# Fitting an antibody to a HicA toxin

How can one binding surface satisfy oily side chains, charges of both signs and exposed backbone all at once? This site on a HicA family addiction module toxin offers a helix bearing hydrophobic residues, strands with polar groups, and glycine-rich loops dotted with charge. A binder has to cover the nonpolar surface while finding partners for the polar groups it hides from water.

The target's sequence is: MKVKQFIQKLRKVGVEIVEGRGKGGHVLAKYNGKQTTIPIHGDADMGNIFLKKICKQLGIKFEDI

The starting antibody Fv is: VH: QVQLVQSGAEVKKPGSSVKVSCKASGGSISTSLVSWVRQAPGQGLEWMGWIMPTVDYANYAQKFQGRVIITADESSNTAYMELNSLKSEDTAVYYCAKPPGWSPEEEYEDVGGAFSIWGQGTMVTVSS VL: DIVLTQTPLSLPVSLGDQASISCRSSQSLLNSDGTNSLHWYLQKPGQSPKLLIYKASNRLSGVPDRFSGSGSGTDFTLKISRVEAEDLGVYFCSQVSSTFRTTFGAGTKLELK

Co-folded model of the target and the binder:
């Protein structure tokens, strides 16, 4: 799953995505008082292990995405 | 603007390990991936791996898989690179490097993961 | 693994000359959004590398306009319209993959004749 597609799925489950002031290649994801940055890059596809780590940091089950 | 300051030069014996630190100032180490890049004397640049500090997840170049450990400590705003089982061919300058991270205030160019921010380098000499 | 091949490896010049450096990728660096994940760095003697050009053709803020990058897919060029003494050093191309893995070309040393 590409990172951009994953971000869309995070929005659907209530994650706030904050782009920052510029297009610095990262976004901030916030959910229930937890947060992480997520690198974005045109065709970025970091694999499921990385995406599962993001979900764990946000307190979200990857299978619910 | 984020600045990266690395630990000082080291002289090591073959078979030992080295751990180089990379402290961020002017911003959080956690706002982007952080990479390590080395350069042997008179040679080119060689990417070793990256870490995503917020999720404590690292990805390594195949050449270093099994010998390198990249970590970060968000509380001290510092990334680390540990290289084990040192050989003389590991003699190099070691750099930490990163793109601009996420910022609520700073407008950064989207450099596509390129390294716009570099530490000053740490010379590691491996000799008997 | 994506291999970047730079030519020439050494480029002797006189000040005021035009310089041209080639970087060829073993795989296309063209993304679906039309951008290319190819970047150029200059390393001056005794210094850390410095980003000059990102995404093939975009000058980073503060980089003089005598530097220009071009190309798409597998073939890329860095040009310096009028070489100045501060431009001497080693130029590296690099690519960033979809998994944020980076590779570098071997470098091109721009040096005085």
């Amino acid at each position: 799953m590409k990172v951009k597609q994953f971000i869309q799925k995070l929005r659907k489950v209530g994650v706030e995505i904050v782009e920052g002031r510029g297009k610095g290649g990262h976004v901030l994801a916030k959910y229930n008082g937890k947060q992480t940055t997520i690198p974005i890059h045109g065709d970025a596809d970091m694999g499921n292990i990385f995406l599962k780590k993001i979900c764990k940091q946000l307190g979200i089950k990857f299978e619910d995405i | 603007q984020v600045q990266l300051v690395q630990s000082g030069a080291e002289v090591k014996k073959p078979g030992s390990s080295v751990k180089v630190s990379c402290k961020a100032s002017g911003g959080s180490i956690s706002t982007s991936l952080v990479s390590w890049v080395r350069q042997a004397p008179g040679q080119g640049l060689e990417w070793m791996g990256w870490i995503m500090p917020t999720v404590d997840y690292a990805n390594y170049a195949q050449k270093f898989q099994g010998r390198v450990i990249i970590t970060a400590d968000e509380s001290s705003n510092t990334a680390y690179m540990e290289l084990n089982s040192l050989k003389s061919e590991d003699t190099a300058v070691y750099y930490c490097a990163k793109p601009p991270g996420w910022s609520p205030e700073e407008e950064y160019e989207d450099v596509g993961g390129a390294f716009s921010i570099w530490g000053q380098g740490t010379m590691v000499t491996v000799s008997s | 693994d994506i291999v970047l091949t730079q030519t020439p490896l050494s480029l002797p010049v006189s000040l005021g000359d035009q310089a041209s450096i080639s970087c060829r990728s073993s795989q296309s660096l063209l993304n679906s959004d039309g951008t290319n994940s190819l970047h150029w760095y200059l390393q001056k003697p005794g210094q850390s590398p410095k980003l000059l050009i990102y995404k093939a053709s975009n000058r980073l803020s503060g980089v003089p306009d005598r530097f220009s990058g071009s190309g798409s897919g597998t073939d890329f060029t860095l040009k310096i319209s009028r070489v100045e003494a501060e431009d001497l050093g080693v130029y590296f191309c690099s690519q960033v993959s979809s998994t944020f893995r980076t590779t570098f070309g071997a470098g091109t040393k721009l040096e005085l004749k």

All structures and binding effects described here come from computation, with nothing measured. Antibody residues are marked HC for the heavy chain or LC for the light chain and are numbered sequentially along each; unmarked residues belong to the target. Each step makes a substitution in the working design, the best so far, and is judged against it.

## HC Trp102→Tyr

Does binding get worse or better with HC Trp102→Tyr? Most likely neither, by prediction.

In CDR-H3, the tryptophan lies against Val18, Glu19, Gly20, His26, Val27 and Leu28, and hydrogen-bonds to the Val18 backbone. Tyrosine gives up that bond and the His26 contact but keeps the rest, which suggests that a smaller ring covers enough of this patch. With no gain, tryptophan stays.

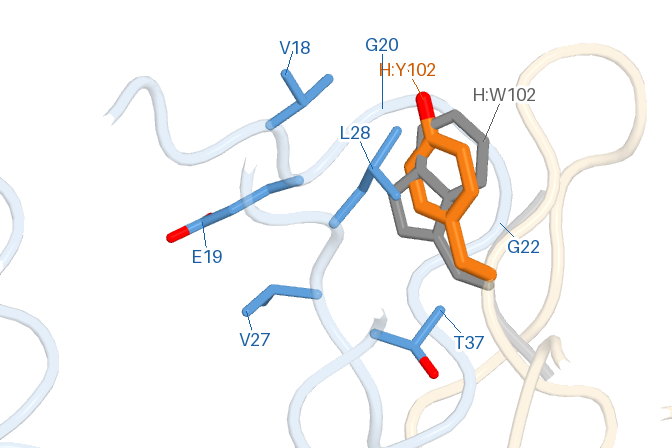
HC Trp102→Tyr, with the old side chain in gray, the new one in orange, and target residues including Val18, Glu19 and Leu28 in blue. In every panel, a dashed line is a polar contact in that particular model; some don't hold up in repeat predictions, and the text doesn't count them.

## HC Trp102→Phe

Does binding survive HC Trp102→Phe intact? Yes, it is predicted to hold about level.

Phenylalanine cannot donate a side-chain hydrogen bond to Val18, but it retains tryptophan's packing partners and also reaches Thr37. Aromatic coverage therefore seems to matter more here than the bond. The working design is unchanged.

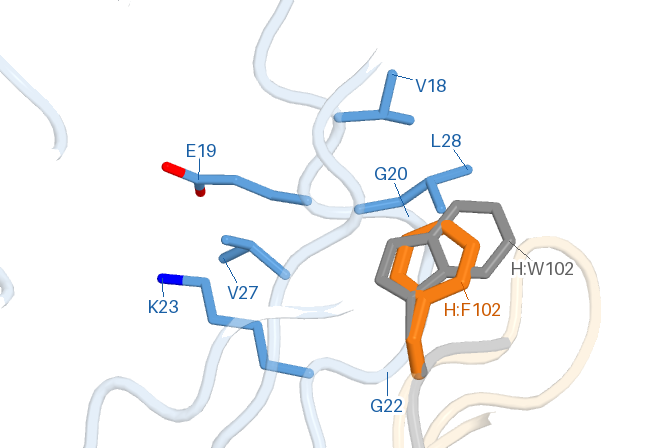
HC Trp102→Phe beside target Val18, Glu19, Gly20, Val27 and Leu28.

## HC Val55→Ile

Is it true that HC Val55→Ile would impair recognition of the target? No, recognition is predicted to improve.

This CDR-H2 valine rests on the target helix at Lys53, Ile54 and Gln57. Isoleucine keeps those contacts and extends to Phe50. Its extra carbon probably buries more hydrophobic surface while preserving the branched shape that already fits. HC Ile55 joins the working design.

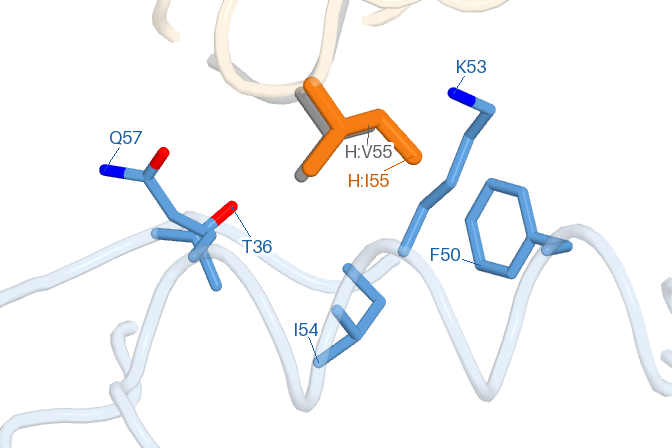
HC Val55→Ile with target Phe50, Lys53, Ile54 and Gln57.

## HC Tyr57→Lys

Would you expect HC Tyr57→Lys to destabilise the complex? Yes, the modelled complex is far less stable.

The CDR-H2 tyrosine spans Ile49, Phe50 and Lys53 on the same helix, whereas lysine touches only Phe50. A thin, flexible chain is likely a poor replacement for a broad ring, and its positive charge may be unwelcome near Lys53. The tyrosine is retained.

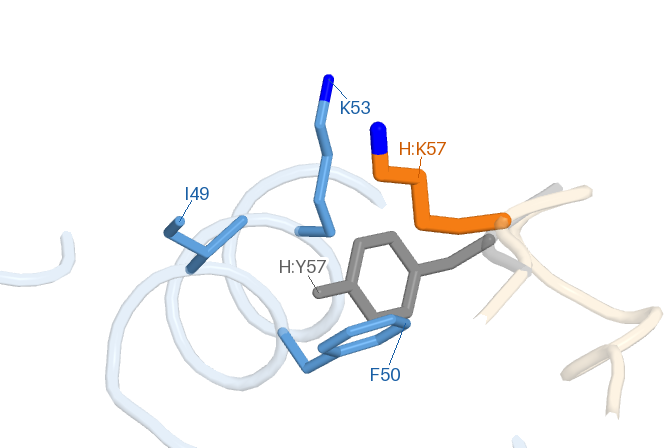
HC Tyr57→Lys with target Ile49, Phe50 and Lys53.

## HC Trp102→Tyr alongside HC Ile55

With HC Ile55 in place, does HC Trp102→Tyr make binding worse or better? Neither, according to the prediction.

Tyrosine loses the Val18 hydrogen bond and the packing against His26 and Thr37, the latter a tryptophan contact in this design. Its other contacts persist, and the HC Leu33 backbone gains a hydrogen bond to His26, perhaps in compensation. Tryptophan again stays.

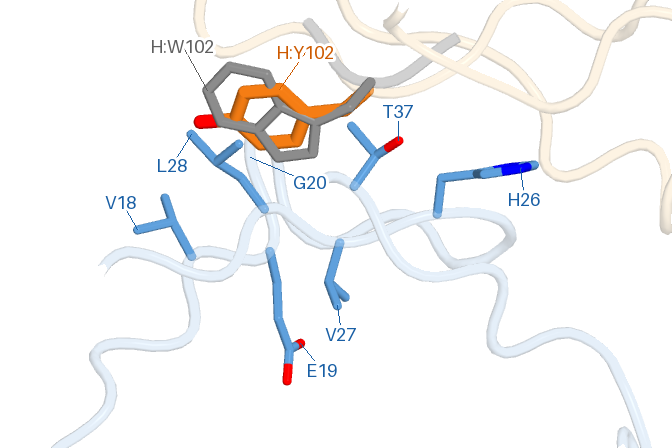
HC Trp102→Tyr among target residues including Val18, His26, Leu28 and Thr37.

## LC Asp33→Leu

Does binding come through LC Asp33→Leu intact? Yes, with little computed change.

The CDR-L1 aspartate only grazes Gly42, and leucine settles against it. Glycine has no side chain to bury, so the closer contact probably offers a hydrophobic residue little reward. The substitution is not carried forward.

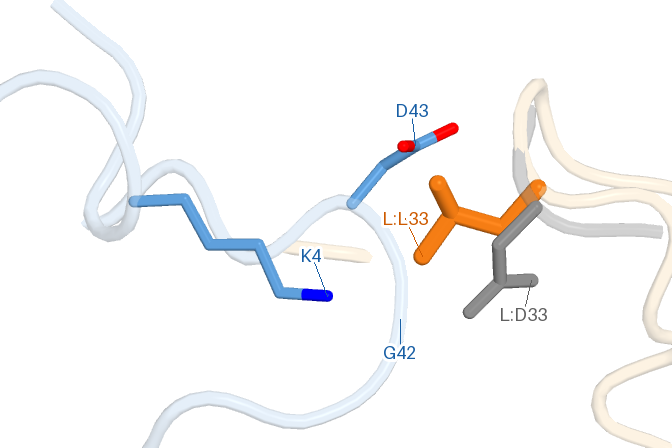
LC Asp33→Leu near target Lys4, Gly42 and Asp43.

## LC Ser32→Thr

Would it be true to say that LC Ser32→Thr impairs recognition? No, predicted recognition stays steady.

This CDR-L1 serine hydrogen-bonds to Asp43 through both its backbone and its hydroxyl. Threonine preserves the arrangement and adds some packing on Asp43. The shared polar groups seem to do the work, with little to gain from a methyl beside a charged residue. Serine remains.

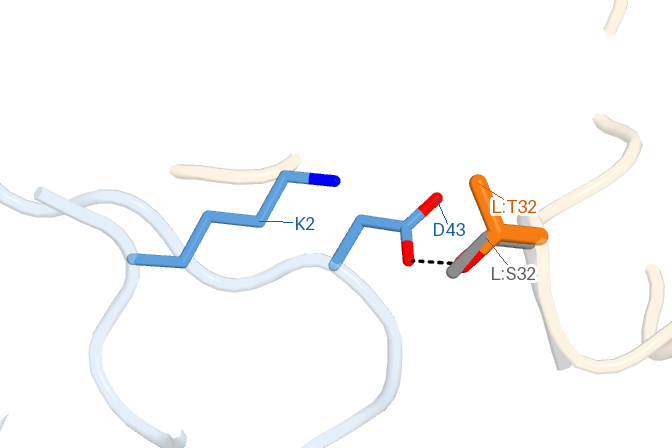
LC Ser32→Thr with target Lys2 and Asp43.

## HC Met52→His

Should HC Met52→His destabilise the complex? No, the complex is predicted to be stabilised.

In the working design, this CDR-H2 methionine lies against Phe50 and Ile54. Histidine lets go of Ile54, keeps Phe50 and hydrogen-bonds to the Thr37 backbone. A compact polar ring plausibly suits this border between hydrophobic helix and exposed strand.

Other contacts shift too: HC Thr54 loses its hydrogen bond to Thr36 and meets Gln57, while LC Ser37 gains a hydrogen bond to His41. The benefit may therefore extend beyond histidine's own bond. HC His52 is carried forward.

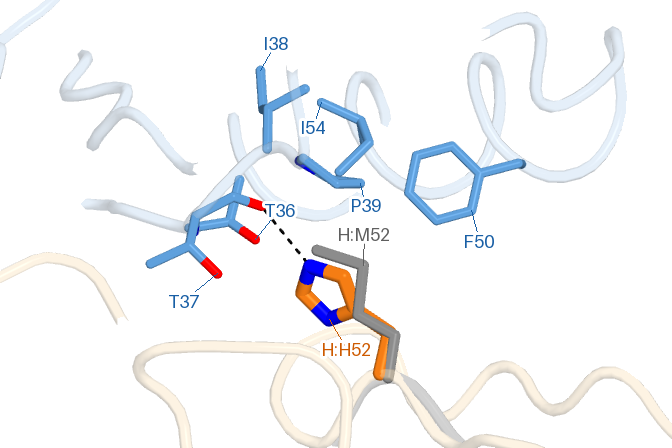
HC Met52→His with target Thr36, Thr37, Phe50 and Ile54.

## HC Pro99→Glu

Is binding worse or better after HC Pro99→Glu? Better, by prediction.

Proline, at the start of CDR-H3, scarcely reaches His26. Glutamate packs against that residue and hydrogen-bonds to His41. HC Asp110 also gains a bond to His41, while LC Ser37 loses its own. Carboxylates make good partners for histidine, which may explain the gain, although removing proline's constraint on the loop could also help. HC Glu99 enters the working design.

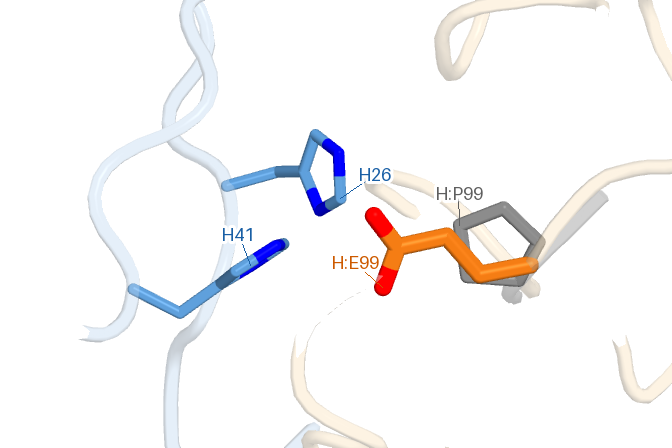
HC Pro99→Glu with target His26 and His41.

## LC Asn31→Leu

Does binding withstand LC Asn31→Leu? Yes, it is expected to stay much the same.

Asparagine in CDR-L1 touches Asp43, and leucine touches Gly42 as well. As at LC position 33, extra nonpolar contact with this polar loop appears to be worth little. The working design keeps asparagine.

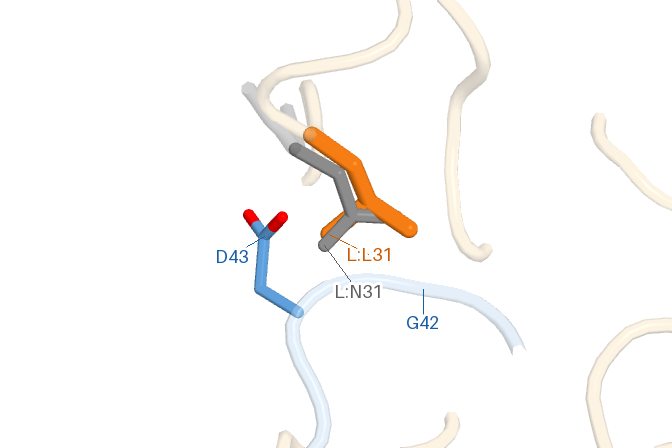
LC Asn31→Leu beside target Gly42 and Asp43.

## HC Tyr108→Phe

Suppose someone claims that HC Tyr108→Phe impairs recognition: is that true? No, modelled recognition holds steady.

Either ring at this CDR-H3 position merely brushes Gly22 and Lys23. The tyrosine hydroxyl makes no bond to the target, so removing it presumably costs little. Tyrosine stays.

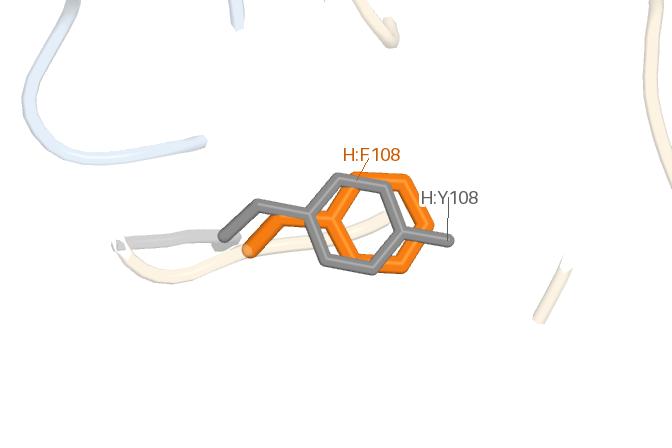
HC Tyr108→Phe, with no target residue close enough to be drawn.

## LC Thr99→His

Would you expect LC Thr99→His to loosen the complex? No, its computed stability is about the same.

The CDR-L3 threonine makes only glancing contact with Asp45 and Met46. Histidine packs against both and hydrogen-bonds to the Asp45 backbone, but HC Glu99 and HC Asp110 lose their bonds to His41. The local gain and the losses elsewhere may cancel, and the substitution is set aside.

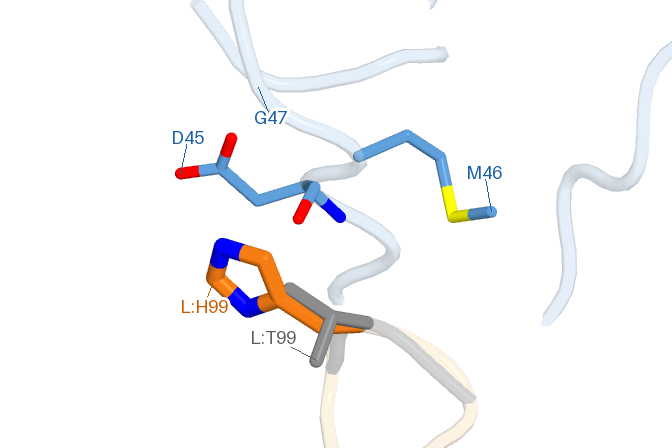
LC Thr99→His with target Asp45, Met46 and Gly47.

## HC His52→Tyr

Does HC His52→Tyr leave binding worse or better? Worse, the prediction says.

Tyrosine keeps histidine's Thr37 backbone bond and Phe50 contact, adds hydrogen bonds to the Ile38 backbone and Thr37 side chain, and presses on Thr37 and Pro39. Its neighbours rearrange, however. HC Trp50 loses Phe50, a backbone bond to Thr37 passes from HC Ser30 to HC Thr31, HC Thr54 trades packing for a hydrogen bond at Thr36, and HC Trp102 picks up Thr37.

The contacts alone do not settle why this is unfavourable. One possibility is that tyrosine crowds a space that accommodates compact histidine or flexible methionine. Histidine is retained.

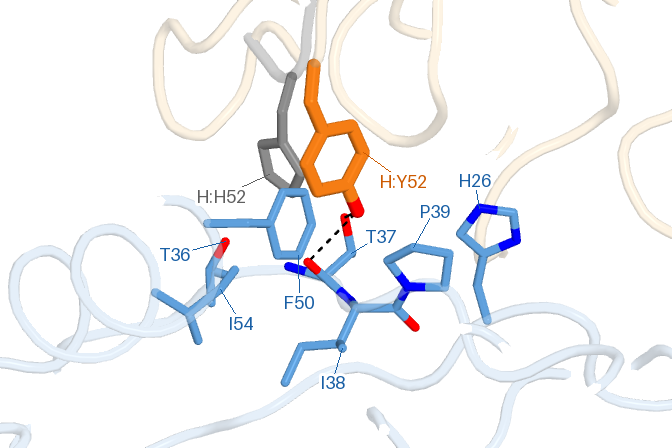
HC His52→Tyr with target Thr37, Ile38, Pro39 and Phe50.

## HC Trp50→Gly

Does binding survive HC Trp50→Gly intact? No, it is predicted to weaken.

This CDR-H2 tryptophan covers Met46 and Phe50, while glycine makes no lasting contact with the target. HC Asp110 also loses its bond to His41. A new hydrogen bond from the HC Asp56 backbone to Lys53 apparently cannot make up for these losses, which probably leave a gap over hydrophobic surface. Tryptophan stays.

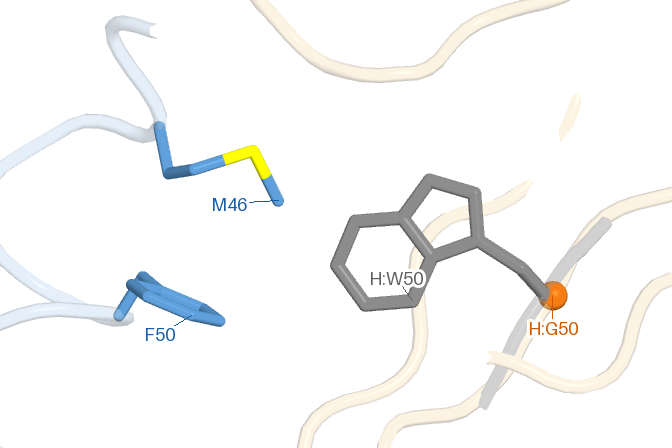
HC Trp50→Gly with target Met46 and Phe50.

## HC Thr31→His

Is it true that recognition would suffer from HC Thr31→His? No, it is computed to remain steady.

Both residues at this CDR-H1 position only skim His26 and Thr37, so the larger side chain seems to find nothing to hold. HC Trp102 loses its packing on Val18 and HC Asp110 its bond to His41, without evident cost. Threonine is kept.

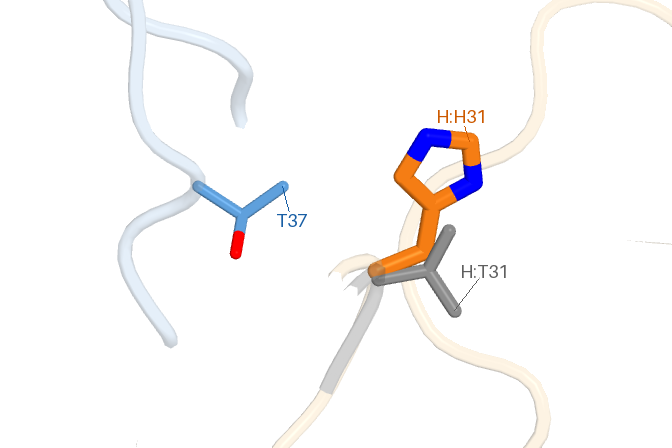
HC Thr31→His near target Thr37.

## LC Thr99→Val

Is LC Thr99→Val likely to destabilise the complex? No, predicted stability hardly moves.

Valine replaces threonine's hydroxyl with a methyl and turns a faint touch on Met46 into packing, while HC Glu107 gains contact with Gly22. Since threonine, histidine and valine all fare alike, this position appears permissive. The working design is unchanged.

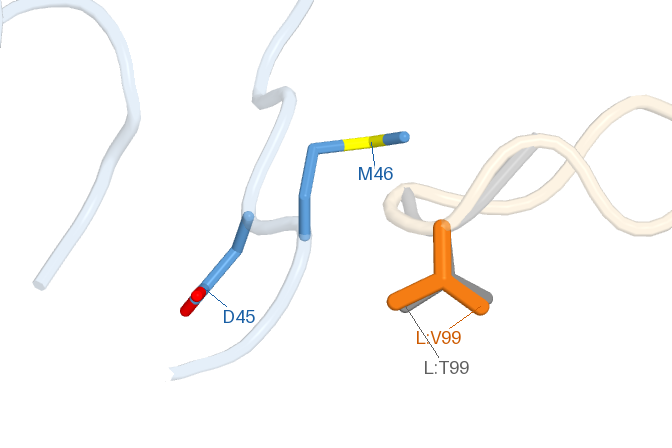
LC Thr99→Val beside target Asp45 and Met46.

## HC Ser32→Thr

Does binding get worse or better with HC Ser32→Thr? It is expected to do neither.

The CDR-H1 serine rests against His26. Threonine keeps that contact and adds a hydrogen bond to it, as does HC Glu99. New hydrogen bonds often just replace bonds to water, which may be why these bring no clear benefit. Serine remains.

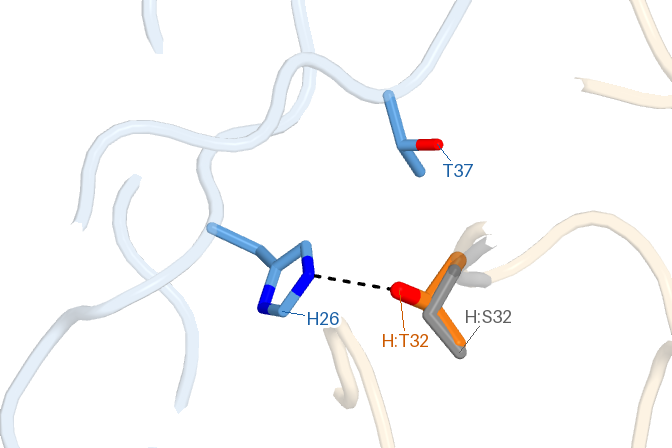
HC Ser32→Thr with target His26 and Thr37.

## HC Val55→Ile, Met52→His and Pro99→Glu together

The best design overall carries these three substitutions and is predicted to bind far better than the starting antibody, with a confidently modelled interface.

Its sequence is: VH: QVQLVQSGAEVKKPGSSVKVSCKASGGSISTSLVSWVRQAPGQGLEWMGWIHPTIDYANYAQKFQGRVIITADESSNTAYMELNSLKSEDTAVYYCAKEPGWSPEEEYEDVGGAFSIWGQGTMVTVSS VL: DIVLTQTPLSLPVSLGDQASISCRSSQSLLNSDGTNSLHWYLQKPGQSPKLLIYKASNRLSGVPDRFSGSGSGTDFTLKISRVEAEDLGVYFCSQVSSTFRTTFGAGTKLELK

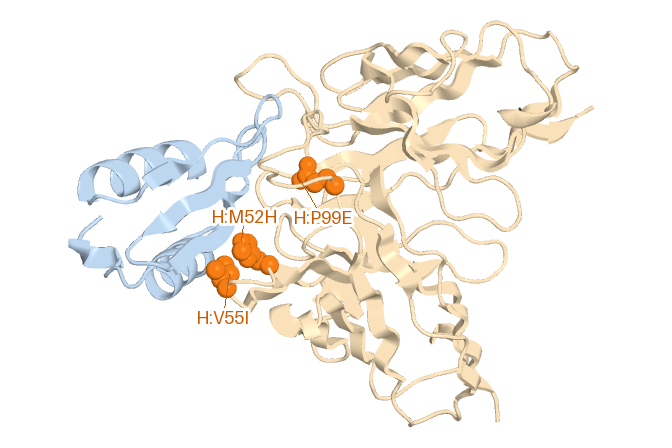
The whole final complex, with the target in pale blue, the binder in pale orange, and the side chains of HC His52, HC Ile55 and HC Glu99 as orange spheres.

## What does this target want from a binder?

The predictions favour hydrophobic cover around Phe50, with broad rings at HC Trp50 and HC Tyr57 and the extra reach of HC Ile55. Where that patch meets the Thr37 backbone, they prefer the compact, hydrogen-bonding HC His52 to methionine or tyrosine. Beside His26 and His41 they prefer acidic HC Glu99 to proline, with HC Asp110 also engaging His41.

Over Val18, Val27 and Leu28, tryptophan, tyrosine and phenylalanine serve about equally at HC position 102, as do serine and threonine at LC position 32 opposite Asp43. The modelled interface also includes a salt bridge from HC Glu107 to Arg21, LC Phe100 against Pro39, His41, Ala44 and Met46, and backbone bonds from HC Ser103 to Arg21 and LC Ser98 to Asp45, though no step tests these positions.

The predictions argue against stripping the ring from HC position 50, placing lysine at HC position 57, or enlarging HC position 52 to tyrosine. They give little reward for leucines beside Gly42 and Asp43 or for changes at the rim, and they favour a side chain that fits with its neighbours over one that simply makes more contacts.